The target is a polyketide cyclase from an unclassified Pseudactinotalea. Its site combines a hydrophobic helical surface with a neighbouring strand and arginine-bearing loops.

Target sequence: MAGESRVFHFVSTWVAPAPAEAVWRVLAEVEAWPDWWSGIESVRSSAPSTDAEPQAAQVVVRSPLGYRLRFTLELTRSEPPRRSTFGVRGQLRGSGFWAADPADSAAASDATDGAPVTRMRIGWCVVSDRRLVRLLAPLARWAHGRIMAAGSAGLARRLREQPPAGLSR

Starting minibinder, 68 residues: PPPGNPLSDEFLDNLFVGDDEEFEDRIVAAFEQLKREGKLSRFFNRLREKIGGFPDVSVISELERIYQ

Structure prediction before any mutation:
Amino acid sequence: MAGESRVFHFVSTWVAPAPAEAVWRVLAEVEAWPDWWSGIESVRSSAPSTDAEPQAAQVVVRSPLGYRLRFTLELTRSEPPRRSTFGVRGQLRGSGFWAADPADSAAASDATDGAPVTRMRIGWCVVSDRRLVRLLAPLARWAHGRIMAAGSAGLARRLREQPPAGLSR
Amino acid sequence: PPPGNPLSDEFLDNLFVGDDEEFEDRIVAAFEQLKREGKLSRFFNRLREKIGGFPDVSVISELERIYQ
């Protein structure tokens, strides 16, 4: 049986215990992602000698299977604090988005401590040329889910332990 | 030529050694050999044990469907 399309479409929902502006600031600090996002091994913004690629980040992900994916995220549109879109090139190729819902519309669901909550969606539509990813697509989908779950948990922990300046209460 | 028995403890202990192309070549070669021999179910079980299980049961079901 010939293989199906190697295009992966992912949408993940994250819920963070902070207003969208605080979430956006943590996510915008892309070189800090390895500090809180298990599975992100490194992120490097373009060096001054590569200023021809502004708003780009070279990312290395270590999959739960142990091998690495190397790709570049290229910011294509930014509407802080609510939305961004990005291009993906390298060992993953495609595009994606991040979008936050207004936390005040869902704030009643977090009545325990009264703190604002941001629900966000992160979507990816990508292909990979790696043979492992193509041959073991169910495992690749699982690995993506593991990495996104780690991001959700890590972001929540980062926001609770080291809130940005100006976030009091 | 492909290394020995992809179901052996020796192969699986070295499966995650190295990075990038070498790791991929090793897994892909094992997958294709075991697919030809009808032994992919054993490989998926060994791989699942090595990485600490799949928390999503749908992954297991999808892989088992491929075997049938």

All structures and binding effects described here are computed predictions, not measurements. Each round alters the parent, the best binder so far. Substituted positions always belong to the binder.

## Round 1

Problem: What follows from D to T at position 19, I to L at 51, E to W at 62 and L to W at 63? D19 has no lasting contact; I51 touches target L65 and W142, E62 target P138 and R141, and L63 target P138 and L139.

Solution: The variant is far inferior by the score and cannot be placed reliably. Two tryptophans may crowd the target helix.

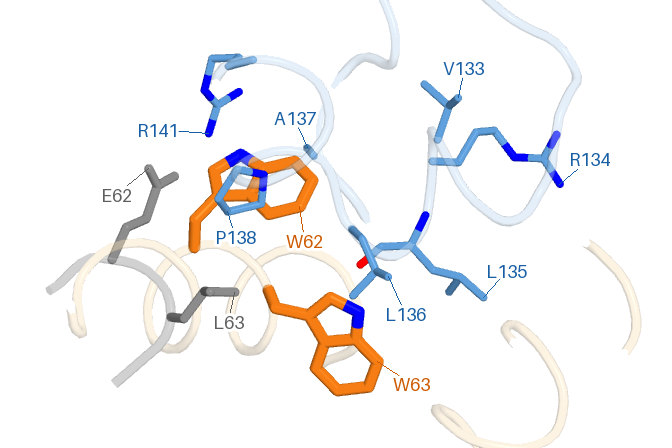
Tryptophans at 62 and 63 overlaid on the parent's pose near target P138 and R141, with old side chains gray, new orange and target residues blue. Here and below, any dashes link polar atoms that lie close in one sampled model; a bond that most other predictions lack is treated as absent in the text.

## Round 2

Problem: How does L to M at position 63 fare alone? This helix 4 leucine rests against target P138 and L139.

Solution: It is inferior, with uncertain docking. Flexible methionine may fit this parent less snugly.

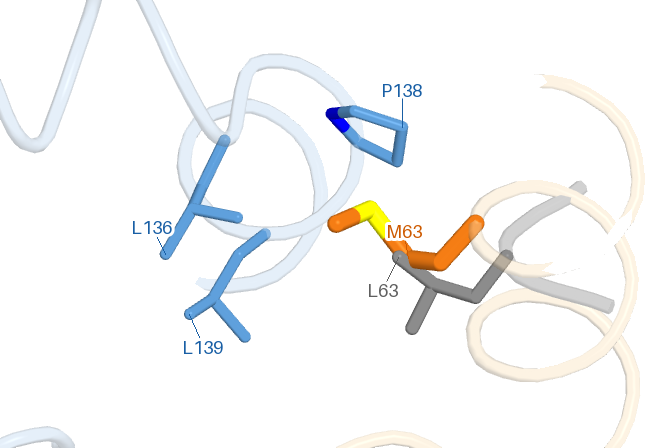
L to M at position 63 beside target P138 and L139.

## Round 3

Problem: What about E to M at position 24, F to H at 31, L to I at 47 and F to W at 54? E24 pairs with target R130, F31 meets target L135 and L136, L47 grazes target L139, and F54 touches target W142.

Solution: This combination is far inferior, and no dependable complex emerges. Losing a salt bridge and putting polar histidine against leucines could both contribute.

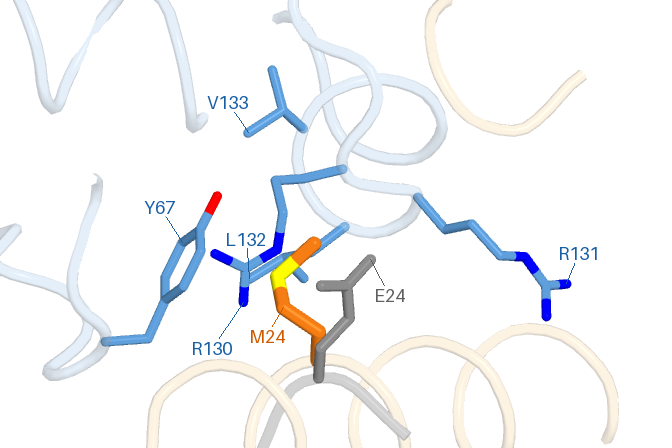
E to M at position 24, overlaid on the parent's pose near target R130.

## Round 4

Problem: How do E to W at position 24 and I to L at 66 compare? Besides its salt bridge, E24 hydrogen-bonds to the backbone of target R131 and L132; I66 contacts target P138.

Solution: By the score, the pair is far inferior. Its placement is unresolved, but tryptophan cannot reproduce the carboxylate's bonds.

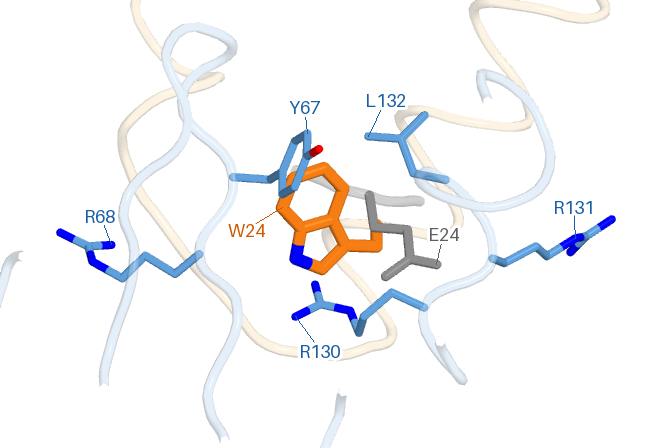
E to W at position 24 near target R130, R131 and L132.

## Round 5

Problem: What does E to W at position 24, facing that same target loop, do alone?

Solution: It too is far inferior, without a trustworthy pose. This substitution suffices for the drop, suggesting that the loop favors an acidic partner.

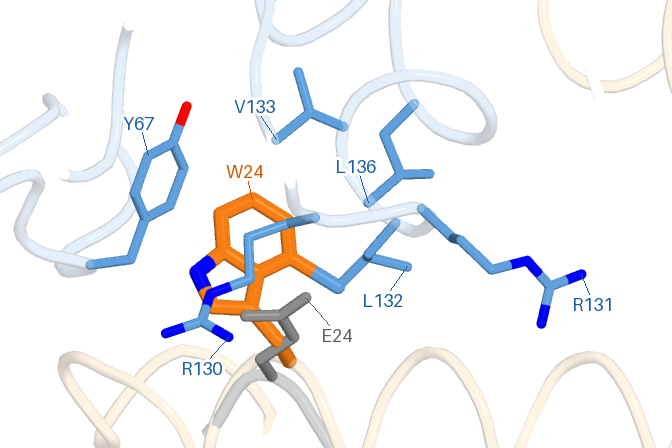
E to W at position 24 beside target R130 through V133.

## Round 6

Problem: What happens with F to W at position 31 and L to F at 47? F31, in helix 2, covers target L135 and L136; L47, in helix 3, skims target L139.

Solution: The result is far inferior and its geometry uncertain. Larger rings may disturb packing between the binder's helices.

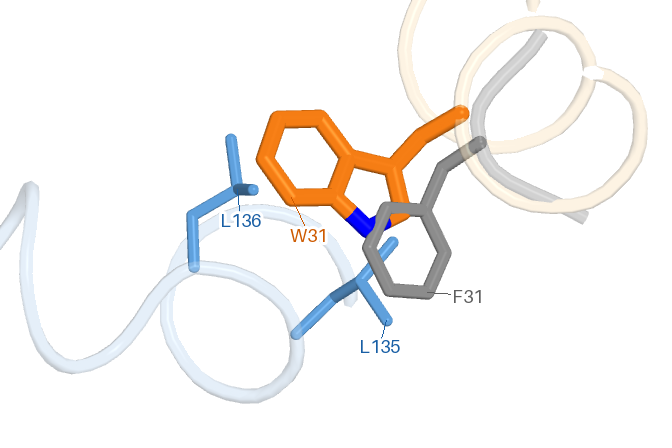
F to W at position 31 against target L135 and L136.

## Round 7

Problem: And F to L at position 31 with E to S at 37? F31 contacts those two leucines, while E37 has no regular target partner.

Solution: The score rates this far inferior, and docking is unclear. Leucine may lack phenylalanine's reach, although neither substitution is isolated.

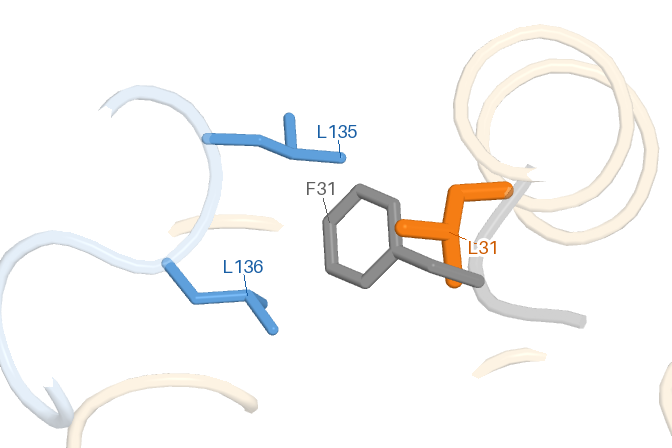
F to L at position 31 near target L135 and L136.

## Round 8

Problem: What comes of F to I at position 54 with L to M at 63? F54 lies against target W142, and L63 against target P138 and L139.

Solution: The pair is inferior, with no reliable placement. It resembles M63 alone, so I54 may cost little.

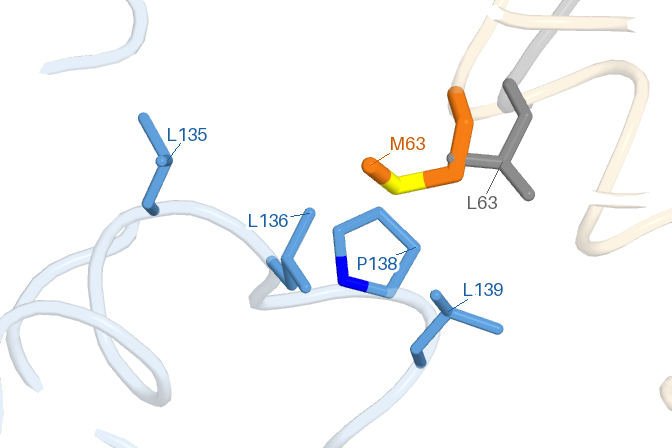
L to M at position 63 near target P138 and L139.

## Round 9

Problem: How does P to L at position 55 fare? This loop proline touches target W142.

Solution: Far superior by the score, it becomes the parent. L55 reaches both target L139 and W142, probably filling hydrophobic space. Elsewhere, binder F16 gains a backbone hydrogen bond with target Y67, binder G18 gains one to target R130, and binder L15 replaces I27 against target L132.

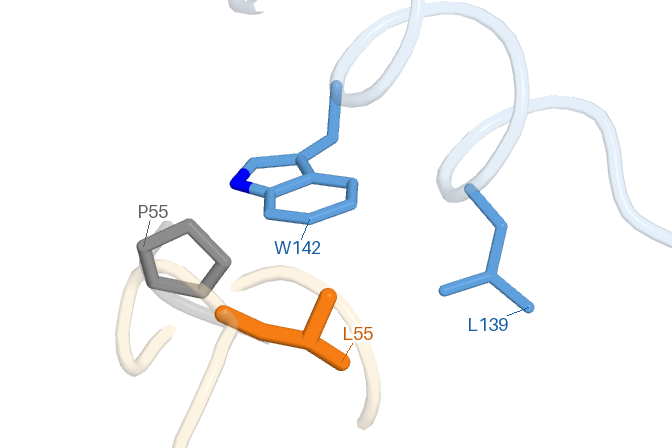
P to L at position 55 near target L139 and W142, with the old binder overlaid on the new pose.

## Round 10

Problem: What does I to F at position 51 do? This helix 3 isoleucine now contacts target L65 and L139.

Solution: It proves far inferior. F51 holds no steady contact, and the gains at binder L15, F16 and G18 disappear. The ring probably fits poorly here.

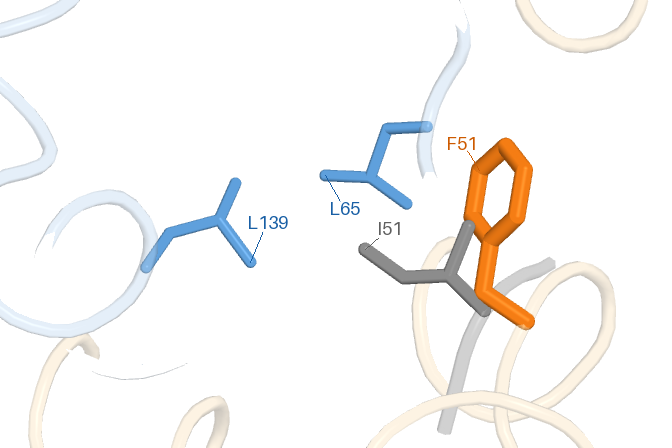
I to F at position 51 near target L65 and L139.

## Round 11

Problem: What about F to I at position 54 with L to M at 55? Both residues touch target W142, and L55 also meets target L139.

Solution: The pair is superior and is carried forward. Both positions keep their partners, while binder F16 adds target L136. The contacts do not clearly explain the gain.

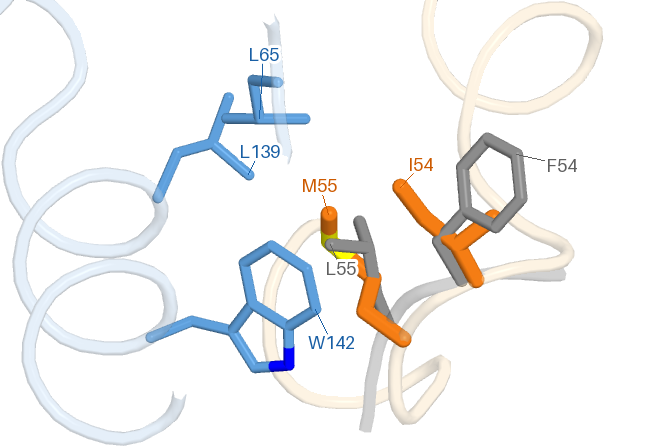
F to I at position 54 and L to M at 55 near target L139 and W142.

## Round 12

Problem: How does F to W at position 16 compare? This loop residue nestles among target L65, Y67, L132, L136 and L139.

Solution: Tryptophan is far inferior by the score, leaving no convincing pose. Its larger ring may dislodge the backbone bond to target Y67.

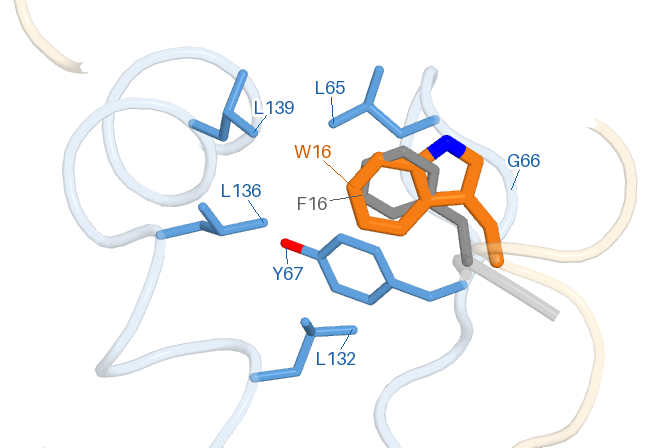
F to W at position 16 among target L65, Y67 and L136.

## Round 13

Problem: What follows from F to A at position 16, D to Q at 19, E to I at 62 and Y to K at 67? F16 occupies that hydrophobic cluster, D19 now pairs with target R70, E62 touches target P138, and binder Y67 contacts target L135 and its backbone.

Solution: The variant is far inferior and cannot be docked with confidence. Removing two aromatic contacts and a salt bridge plausibly explains this.

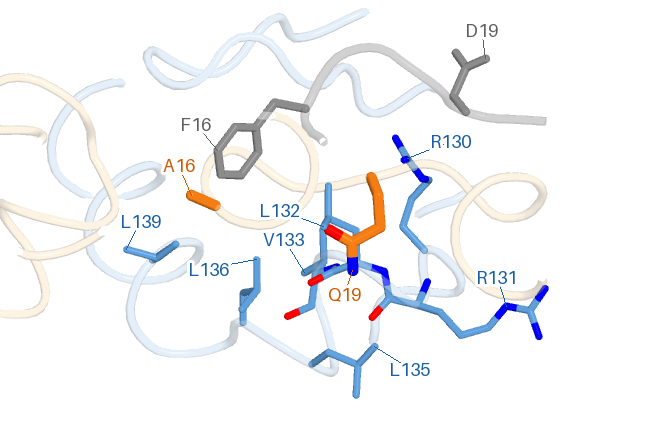
F to A at position 16 and D to Q at 19, overlaid on the parent's pose with target L132 and L136.

## Round 14

Problem: What of D to E at position 19, E to Q at 21, M to Y at 55 and Y to W at 67? The acids pair with target R70 and R131 respectively; M55 meets target L139 and W142, and binder Y67 target L135.

Solution: This set ranks as far inferior, its placement doubtful. Added bulk or lost charge could be responsible.

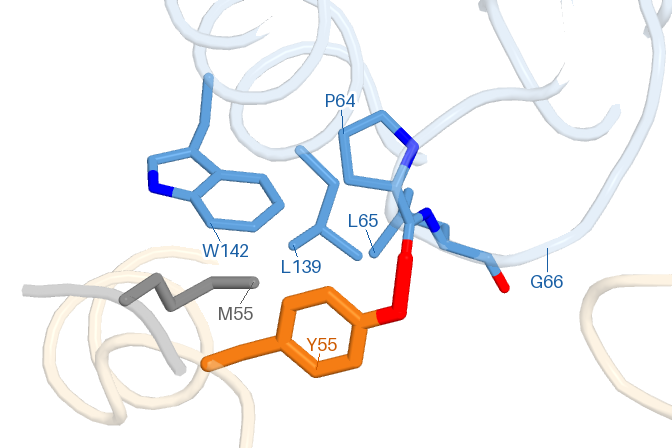
M to Y at position 55 near target L65, L139 and W142.

## Round 15

Problem: What happens with K to F at position 35? This helix 2 lysine only brushes target M1.

Solution: The design is far inferior, with no settled pose. So marginal a contact does not explain the result.

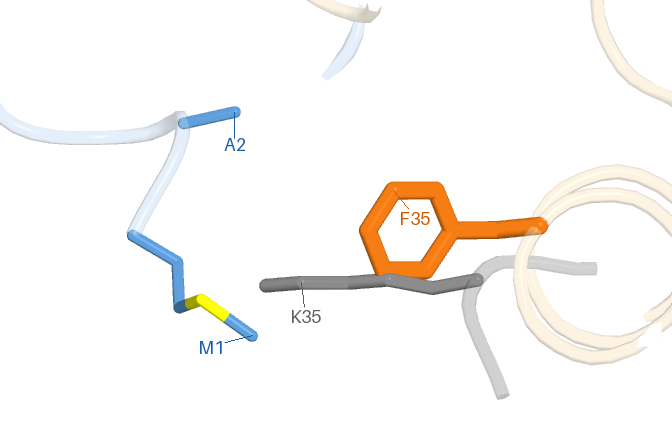
K to F at position 35 near target M1 and A2.

## Round 16

Problem: How do G to N at position 18, E to I at 21, I to Y at 27 and V to A at 59 fare? G18 bonds to target R130, E21 pairs with target R131, I27 grazes target L132 and L135, and V59 contacts target P138, L139 and W142.

Solution: Together they are far inferior. Y27 meets target L132, but both polar links vanish, A59 keeps only target W142, and binder F16 loses packing. The losses probably add up.

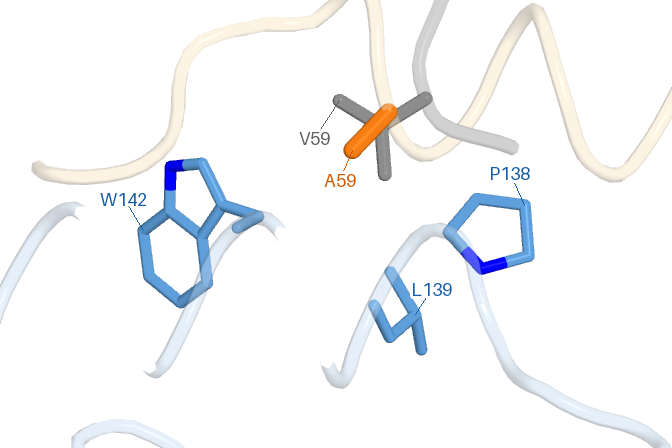
V to A at position 59 near target P138, L139 and W142.

## Round 17

Problem: What results from D to I at position 20, V to E at 28, D to P at 56 and L to M at 63? Neither aspartate has a steady partner; V28 touches target R131, and L63 target L136, P138 and L139.

Solution: Superior by the score, this becomes the parent, and the pose shifts. I20 lies against target Y67, L69 and Q91, and the backbones of binder I20 and G18 bond to that of target R68. E28 forms a salt bridge with target R130, P56 meets target W142, and M63 touches target L135 and P138.

Binder F16 leaves target L132 and L136, but the added strand pairing may compensate. No substitution earns sole credit; M63, inferior alone earlier, may suit the new pose or simply be outweighed.

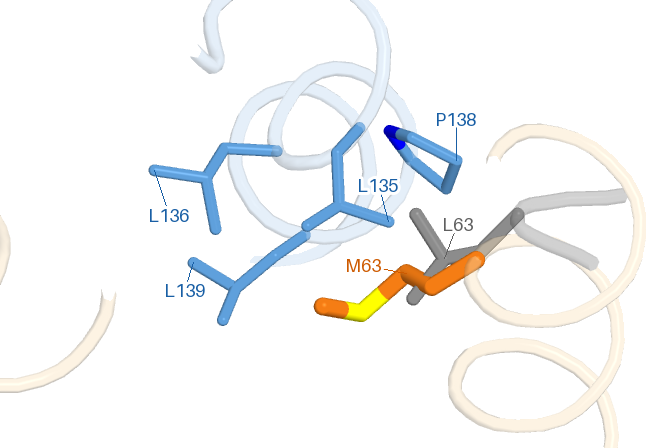
L to M at position 63 near target L135 and P138.

## Round 18

Problem: What about E to D at position 28 and E to H at 32? These glutamates pair with target R130 and R131 respectively.

Solution: The score is essentially level, so the parent stays. H32 has no lasting contact, but D28 takes over target R131, perhaps offsetting the lost salt bridges.

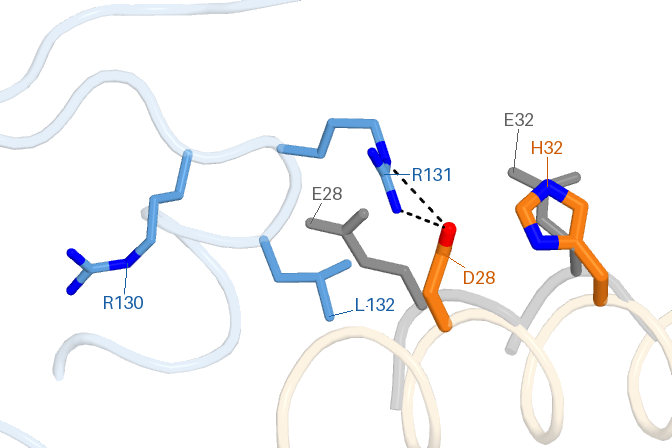
E to D at position 28 and E to H at 32 near target R130 and R131.

## Round 19

Problem: How do G to L at position 18 and I to D at 27 compare? G18 bonds to the backbone of target R68, and I27 touches target L136.

Solution: They are far inferior, with docking unresolved. Leucine may crowd the strand pairing, while aspartate brings charge to a hydrophobic contact.

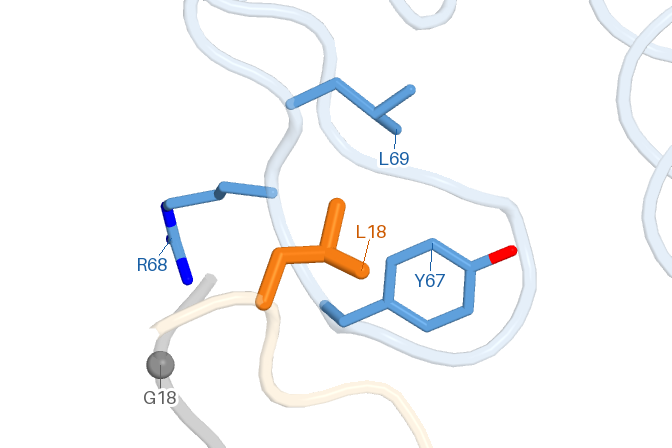
G to L at position 18, overlaid on the parent's pose near target Y67, R68 and L69.

## What the target favors

The best design, from round 17, is far superior to the start by the score: PPPGNPLSDEFLDNLFVGDIEEFEDRIEAAFEQLKREGKLSRFFNRLREKIGGIMPVSVISEMERIYQ

It carries I20, E28, I54, M55, P56 and M63.

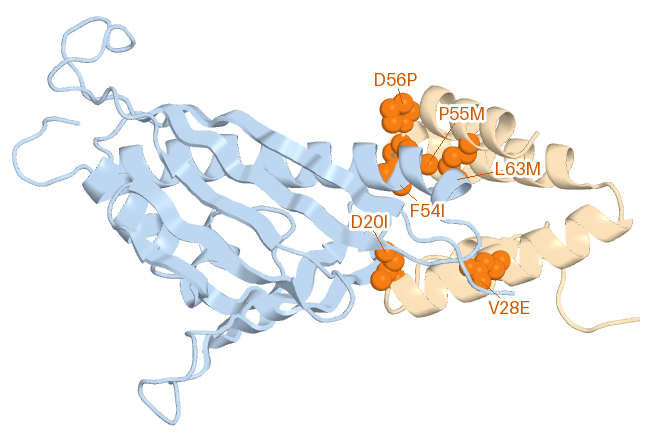
The final complex, with target pale blue, binder pale orange and side chains differing from the start as orange spheres.

The predictions favor a binder that pairs its backbone with the target strand through F16, G18 and I20, with F16, I20 and F23 covering nearby hydrophobic side chains. They favor acids facing target R130 and R131, notably binder E24, supported by D25, E28 and E32.

Across the target's hydrophobic surface, they favor fitted nonpolar residues: binder I27, F31, I51 and V59, with leucine or methionine at 55 reaching target L139 and W142. They disfavor tryptophan at binder positions 16 and 24 and phenylalanine at 35 and 51. Combined substitutions suggest, less firmly, avoiding replacement of F31, smaller residues at 16 or 59, and charge at 27.